# Nanobody variants against RsfS

The target was the ribosomal silencing factor RsfS from Planctomycetales.

Target sequence: MVLDTNSPAQPPAPTNPALEARRRESLESACFVAKLCEEFRGRDTVVLDLTAVTPVFDFFVITTCTNPRTMAAIANEARVQMKARGNSVPRAEGEKVSTWLLQDWGDIVAHFMLPEARELYDLEGLWADAKRVDWQSIAGVPAVTSSN

Starting nanobody, numbered sequentially along the chain: QVQLQESGGGTVQPGGSLKLSCSAAPEAEDELVAVGWFRQAPGQEREFVAGILFAVGYTYYADSVKGRFTISRDNAMNAVYLQMNSVKAEDTAVYYCAAYEAKDVYKIGNNAIYWGQGTQVTVSS

Here is the predicted structure of the unmutated complex.
């Protein structure tokens, strides 16, 4: 659990160009996953920037899936296309009844959730200090009207 | 409300092992979303150590403890553990557990984080 107010503030490190490049690449990949979620009928997809909140993660992608079959399909497609982009196989987790699947590429963690799980567990509330990313701009996607 | 109690602290030699325990009142356990371990050494800010998201069984760790510490849950005992292996002097701190409860997420305006009182771990040669 990452508690947004309880991680010790690290003193600002000197600028590290390699770290910044890696985080930019991870940001682009997180936004790619968000775009893919919406293409495969995920809804209300957000990208959270955790880099100022915790050293453990860089980005979360959170999307709402309408049913378990769609949730599994989106998660599988994310795994496949992230591998095609050069990313490792993610560590995958899910609860027994499959209301929430998680894929962890280390710096990026994607959460594929049924509406009831997203509301109940409220990961956005847990990491409320994380900034939201305008992933549509970064992924080059025009302003999106959610489709049914 | 959720009442958390840490136990298992003590003195351990460098390279040794210790297991910390965090338990909550039984009526609250079904409502927990996540539990985390934090630590604070004298004169230092409290820092994150390890966390677990209950519904999915997902565990995550600060880089400084990866590969040495393991967080786990025992549903039968309603407890969360921190197994500390290959301990180092820098692991000396008061260790706190913290819990995030789903019920409190529906209340407007609050992070619903509950803290234990802490347990001392001292790594001494």
């Amino acid at each position: 659990m990452v508690l947004d107010t309880n991680s010790p503030a690290q003193p600002p490190a000197p600028t590290n160009p390699a770290l910044e490049a890696r985080r930019r690449e991870s940001l682009e990949s997180a936004c790619f996953v968000a775009k893919l979620c919406e293409e495969f009928r995920g809804r209300d997809t957000v990208v959270l920037d955790l880099t100022a909140v915790t050293p453990v993660f860089d980005f979360f992608v959170i999307t709402t899936c309408t049913n378990p079959r769609t949730m599994a399909a989106i998660a599988n497609e994310a795994r496949v296309q992230m591998k095609a982009r050069g990313n490792s196989v993610p560590r995958a987790e899910g609860e027994k009844v499959s209301t929430w699947l998680l894929q962890d590429w280390g710096d990026i963690v994607a959460h594929f959730m049924l509406p009831e799980a997203r509301e109940l567990y409220d990961l956005e509330g847990l990491w409320a200090d994380a900034k939201r990313v305008d992933w549509q701009s970064i992924a080059g996607v025009p302003a999106v009207t959610s489709s049914n | 409300q959720v009442q958390l109690q840490e136990s298992g602290g003590g003195t351990v030699q460098p390279g040794g092992s210790l297991k910390l325990s965090c338990s909550a009142a039984p009526e609250a356990e079904d409502e927990l979303v996540a539990v985390g371990w934090f630590r604070q050494a004298p004169g230092q800010e409290r820092e994150f150590v390890a966390g677990i998201l209950f519904a999915v069984g997902y565990t995550y760790y600060a880089d400084s403890v990866k590969g040495r510490f393991t967080i786990s849950r025992d549903n039968a005992m309603n407890a969360v553990y921190l197994q500390m292996n290959s301990v180092k002097a820098e692991d000396t701190a008061v260790y706190y557990c913290a819990a995030y409860e789903a019920k409190d997420v529906y209340k407007i305006g609050n992070n619903a984080i509950y803290w234990g009182q802490g347990t001392q771990v001292t790594v001494s040669s």

All structures and binding effects were computed rather than measured, and may be mistaken.

## V56F

V56F in the binder's CDR2 greatly reduced predicted binding relative to the start. The valine had rested against target G94 and W100, where a phenyl ring may be too bulky. The variant could not be placed reliably on the target.

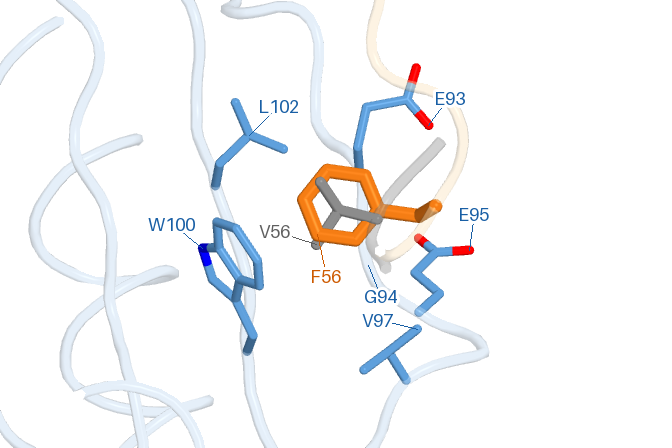
V56F, with the old side chain gray, the new one orange and target residues, including G94, W100 and L102, blue. Each close-up shows one of several predicted models, with close polar atoms joined by dashes; the text goes by what most predictions agree on, which may be fewer bonds.

## G57Y

Predicted binding improved with G57Y in CDR2, and this variant became the working design. Glycine and tyrosine both only grazed target E93. Binder I113 gained a contact with target M1, but the local contacts did not explain the improvement.

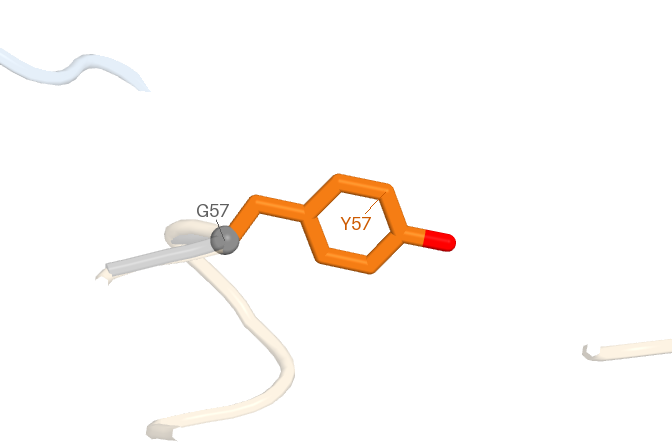
G57Y, with no target residue near enough to draw.

## D30K

D30K in CDR1 improved predicted binding and was carried forward. Neither side chain held a steady target contact, so any benefit of reversing the charge was presumably indirect.

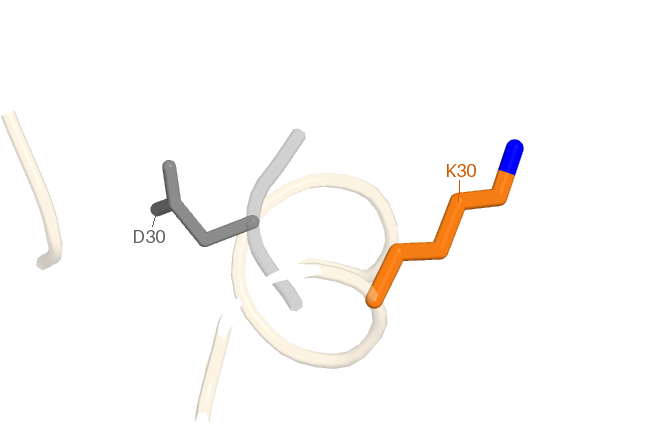
D30K, with the old binder laid onto the new pose and no target residue close enough to show.

## Y58L/Y60W

Together, Y58L/Y60W in CDR2 sharply reduced predicted binding. Y58 had hydrogen-bonded to target D104 amid F57, R91, E93 and L102, while Y60 lay against target V56, F57 and W127. No dependable pose emerged, and the loss could not be assigned to either substitution.

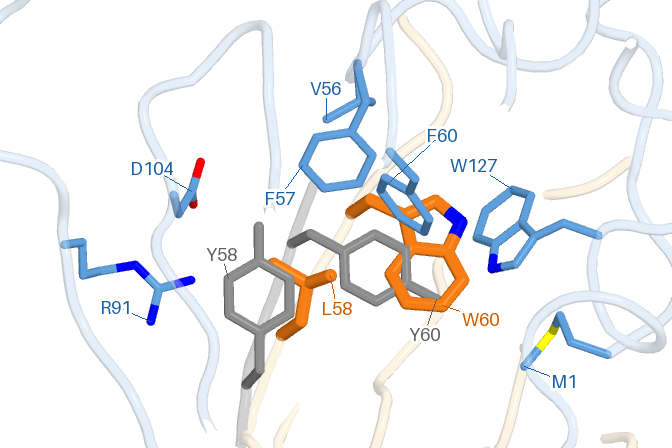
Y58L/Y60W beside target V56, F57, R91, D104 and W127.

## V33M/K103I

Predicted binding fell steeply with V33M/K103I. Methionine preserved the CDR1 contact with target Y121. In CDR3, K103 had shared a backbone-to-backbone hydrogen bond with target L120, whereas isoleucine only brushed E119, L120 and D122. Binder Y100 also lost a hydrogen bond to target D122, suggesting that the pair disturbed how CDR3 sat.

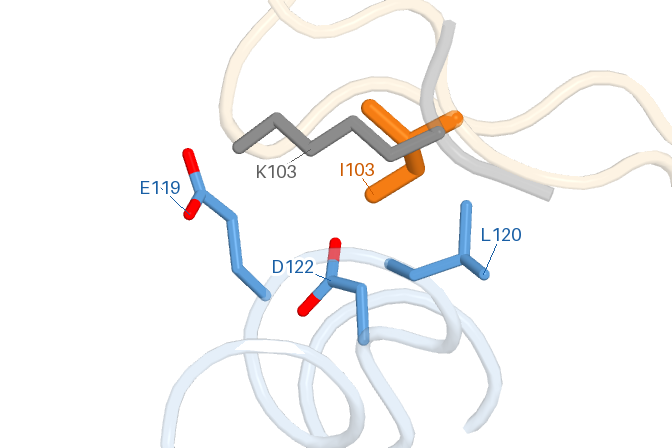
K103I near target E119, L120 and D122.

## Y100F

Y100F in CDR3 reduced predicted binding. The tyrosine had packed against target G125 and L126 and hydrogen-bonded to the D122 side chain and the backbones of D122 and L126. Phenylalanine kept no lasting contact and the pose shifted, so the hydroxyl probably anchored the ring.

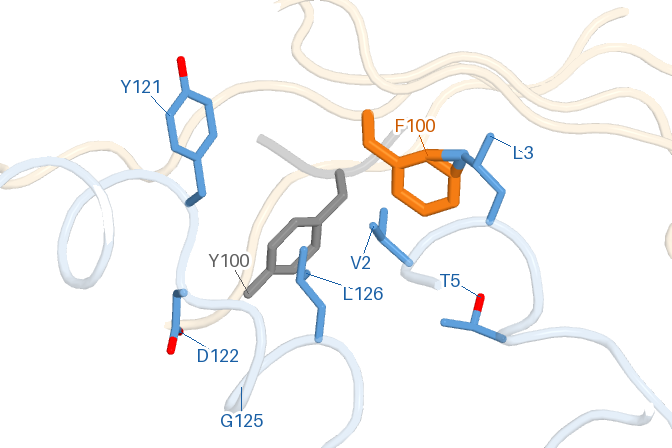
Y100F with target D122, G125 and L126.

## Y58D

With Y58D, predicted binding was greatly reduced, and the binder's placement became uncertain. Aspartate removed the ring that had met target F57, R91 and L102. It also introduced a negative charge where the tyrosine had touched target E93 and D104, a likely source of repulsion.

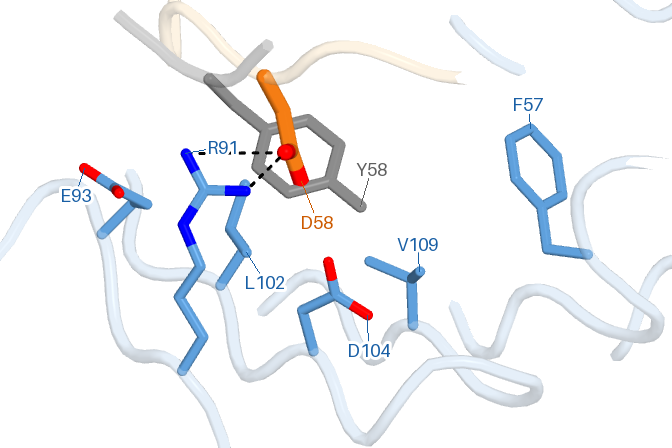
Y58D among target F57, R91, E93, L102 and D104.

## Y60I

Y60I caused a large reduction in predicted binding. Isoleucine still met target V56 and F57 but no longer reached W127, and binder Y100 lost its hydrogen bonds to target D122 and L126. The longer aromatic side chain may have helped seat the binder so that CDR3 could engage too.

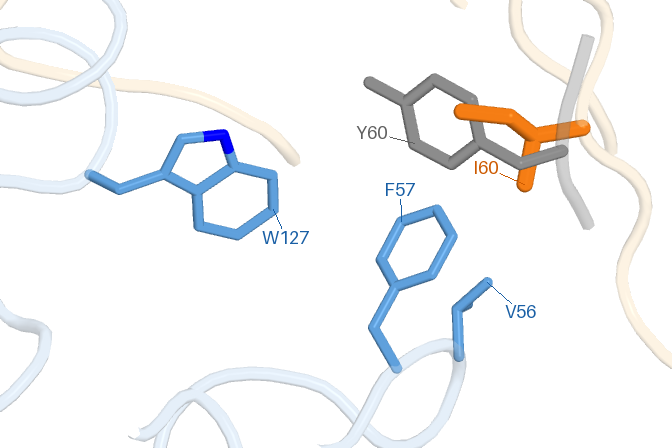
Y60I beside target V56, F57 and W127.

## V33W

Predicted binding was reduced by V33W. Valine had contacted only target Y121, while tryptophan also reached W100, L123 and L126. The pose moved, however, suggesting that making room for the ring cost more than the added packing returned.

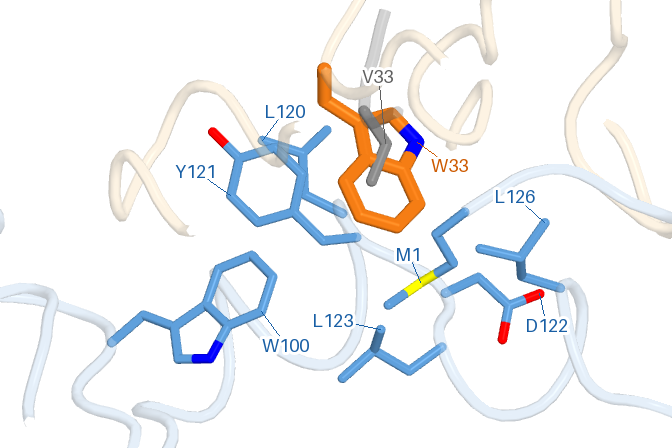
V33W with target W100, Y121, L123 and L126.

## Y60G/Y100W

The Y60G/Y100W variant showed much reduced predicted binding and had no reliable pose. Glycine removed the ring that had lain against target V56, F57 and W127, and tryptophan lacked the hydroxyl suited to bonding with target D122 and L126. Either change, or both, could have been responsible.

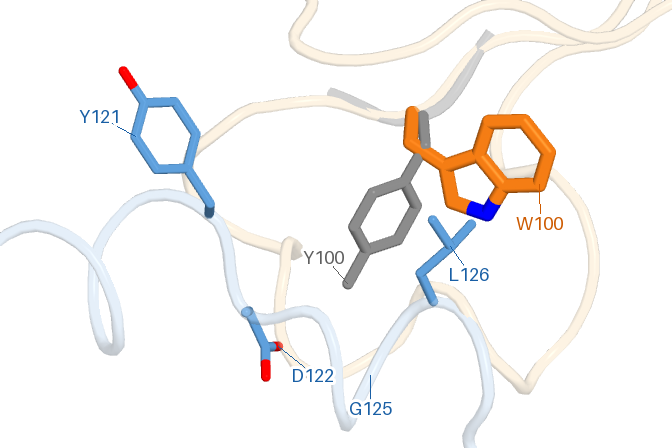
Y100W, laid onto the earlier design's pose, near target Y121, D122, G125 and L126.

## Y58F/Y60L

Y58F/Y60L strongly reduced predicted binding, leaving the complex poorly defined. Phenylalanine kept the ring at binder position 58 but had no hydroxyl to offer target D104, while leucine shortened the side chain facing target V56, F57 and W127. Hydrophobic character alone seemed insufficient for this pair.

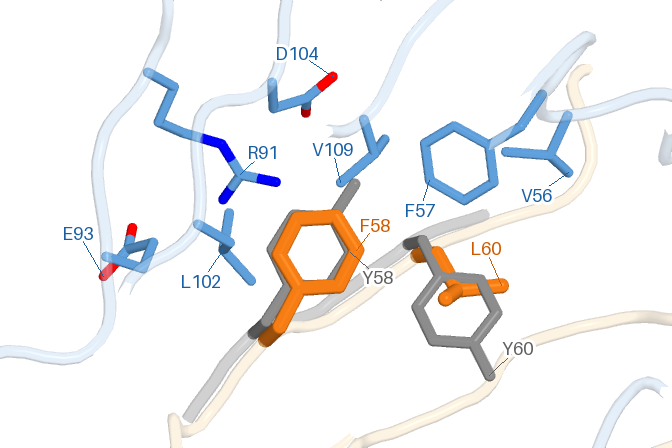
Y58F/Y60L beside target V56, F57, R91, L102 and D104.

## N110D

Predicted binding was essentially unchanged by N110D in CDR3, and the substitution was not kept. Asparagine had no stable partner and aspartate only skimmed target M1, consistent with a peripheral position.

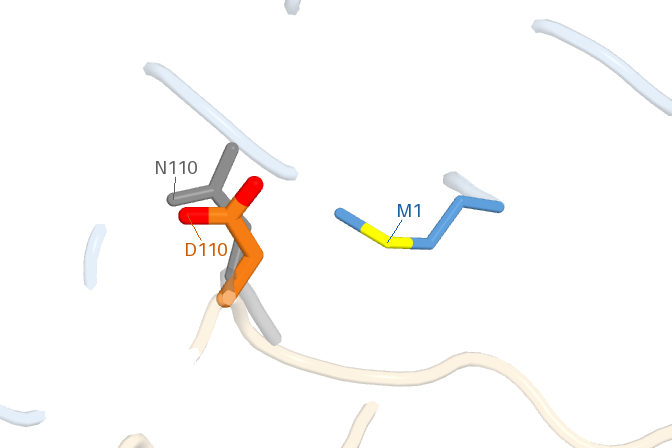
N110D near target M1.

## V33M

On its own, V33M reduced predicted binding. Contact with target Y121 survived, but binder Y100 lost its hydrogen bonds to target D122 and L126. As with tryptophan, extra bulk seemed to unsettle the interface. The drop was smaller than for V33M/K103I, implying that K103I had added to that loss.

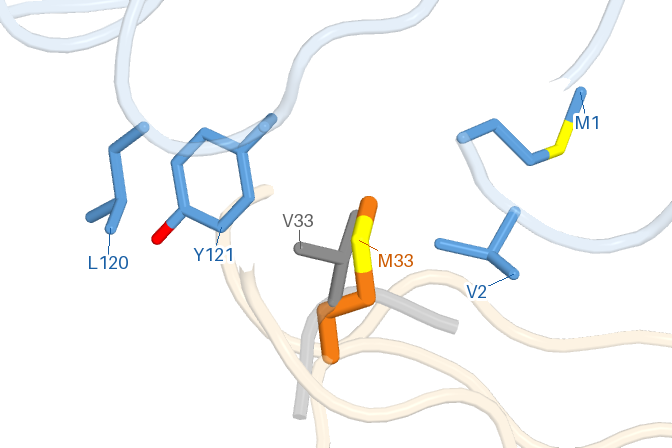
V33M beside target L120 and Y121.

## A34W/N111G

A34W/N111G improved predicted binding, and both substitutions joined the working design. In CDR1, alanine had scarcely reached target L126, whereas tryptophan packed against it. In CDR3, glycine gave up a marginal contact with target D122, and binder Y100 lost its bond to that residue's backbone. Better coverage of the hydrophobic leucine was a plausible cause, though the pair did not separate the two effects.

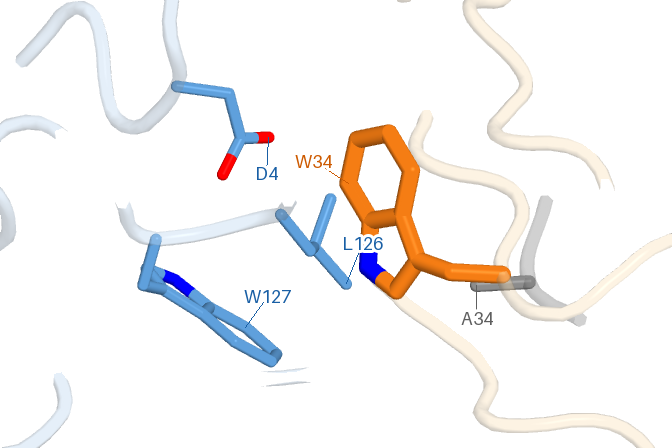
A34W with target D4, L126 and W127.

## Y100T/I113T

Against the new working design, Y100T/I113T in CDR3 greatly reduced predicted binding. Both original residues had packed against target L126, with Y100 also touching G125 and hydrogen-bonding to D122. No trustworthy pose was found, perhaps because two small polar threonines could not cover that surface.

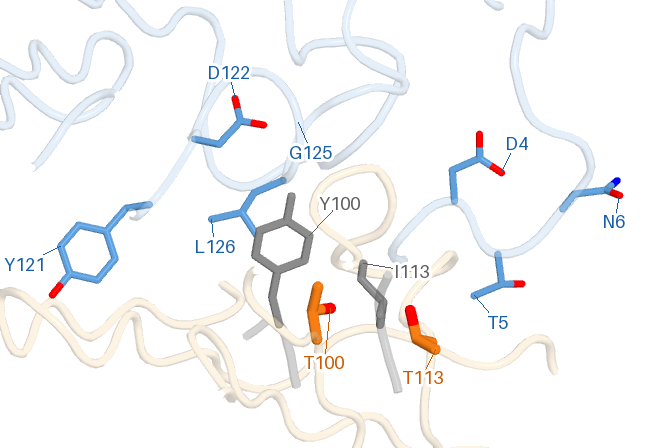
Y100T/I113T near target D122, G125 and L126.

## V56D

A large reduction in predicted binding followed V56D, and no convincing pose remained. The binder's valine had nestled against target G94, W100 and L102. Burying a charge on that nonpolar patch would probably be costly. Taken with V56F, this pointed to a need for both small size and hydrophobicity.

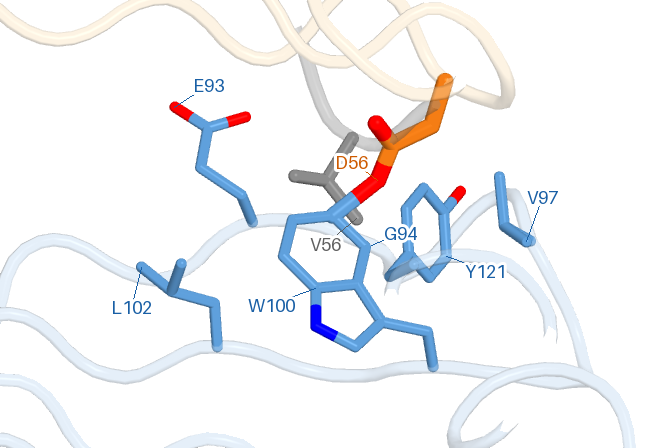
V56D among target E93, G94, W100 and L102.

## W34N

W34N sharply reduced predicted binding. Asparagine still contacted target L126, but binder A102 lost its packing against target L120, and binder K103 lost its backbone hydrogen bond there. The large ring may therefore have supported CDR3 as well as covering the leucine.

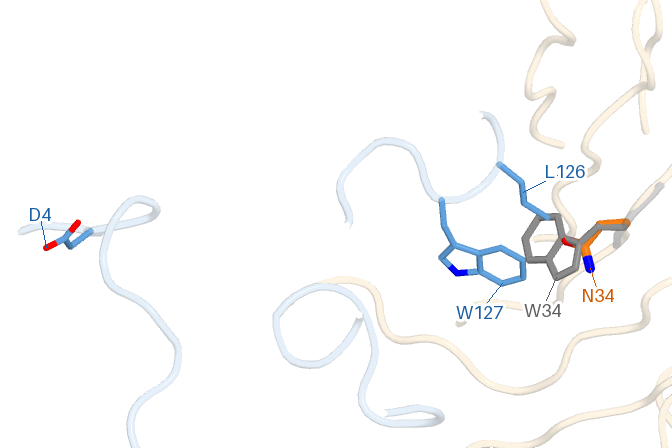
W34N beside target D4, L126 and W127.

## E31I/K103L

E31I/K103L left predicted binding about the same and was not carried forward. In CDR1, isoleucine replaced a faint contact with target Y121 by packing against L120. In CDR3, leucine lost the backbone hydrogen bond to target L120 and only grazed L120 and D122. The gain and loss may have offset each other.

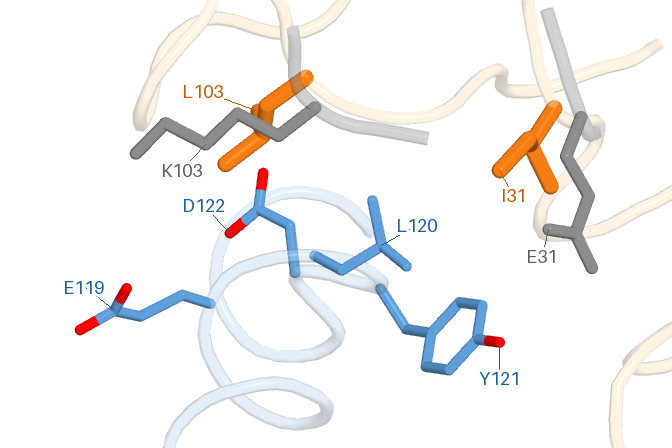
E31I/K103L with target E119, L120, Y121 and D122.

## The final design and what the target favors

The best design combined D30K/A34W/G57Y/N111G. Its predicted binding was greatly improved over the start, and its interface was modelled with confidence.

Final sequence: QVQLQESGGGTVQPGGSLKLSCSAAPEAEKELVWVGWFRQAPGQEREFVAGILFAVYYTYYADSVKGRFTISRDNAMNAVYLQMNSVKAEDTAVYYCAAYEAKDVYKIGNGAIYWGQGTQVTVSS

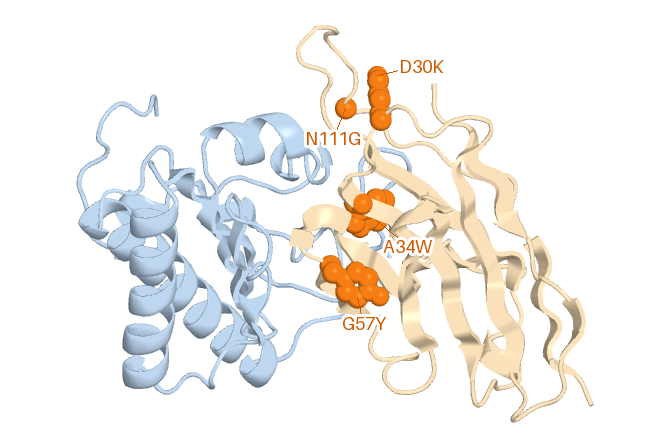
The final complex, with the target pale blue, the binder pale orange and side chains that differ from the start as orange spheres.

In CDR2, the predictions favored a compact hydrophobic valine at position 56, against target G94, W100 and L102, with binder L53 and A55 also covering W100. They favored tyrosine at 58, combining broad packing with a hydrogen bond to target D104, and at 60, against target V56 and F57. Binder T59 hydrogen-bonded to target R91 and framework F48 met target V56, though neither was varied.

In CDR1 and CDR3, they favored a small valine at 33 against target Y121, a large tryptophan at 34 against target L126, and tyrosine at 100 to bond with target D122 while covering G125 and L126. Binder I113 added to that packing, and binder A102 and the K103 backbone held target L120. Binder K30 and Y57 were preferred for reasons the contacts left unclear.

The substitutions to avoid, by these predictions, were added bulk at binder positions 33 or 56, aspartate at 56 or 58, asparagine at 34, and replacement of the tyrosines at 58, 60 or 100.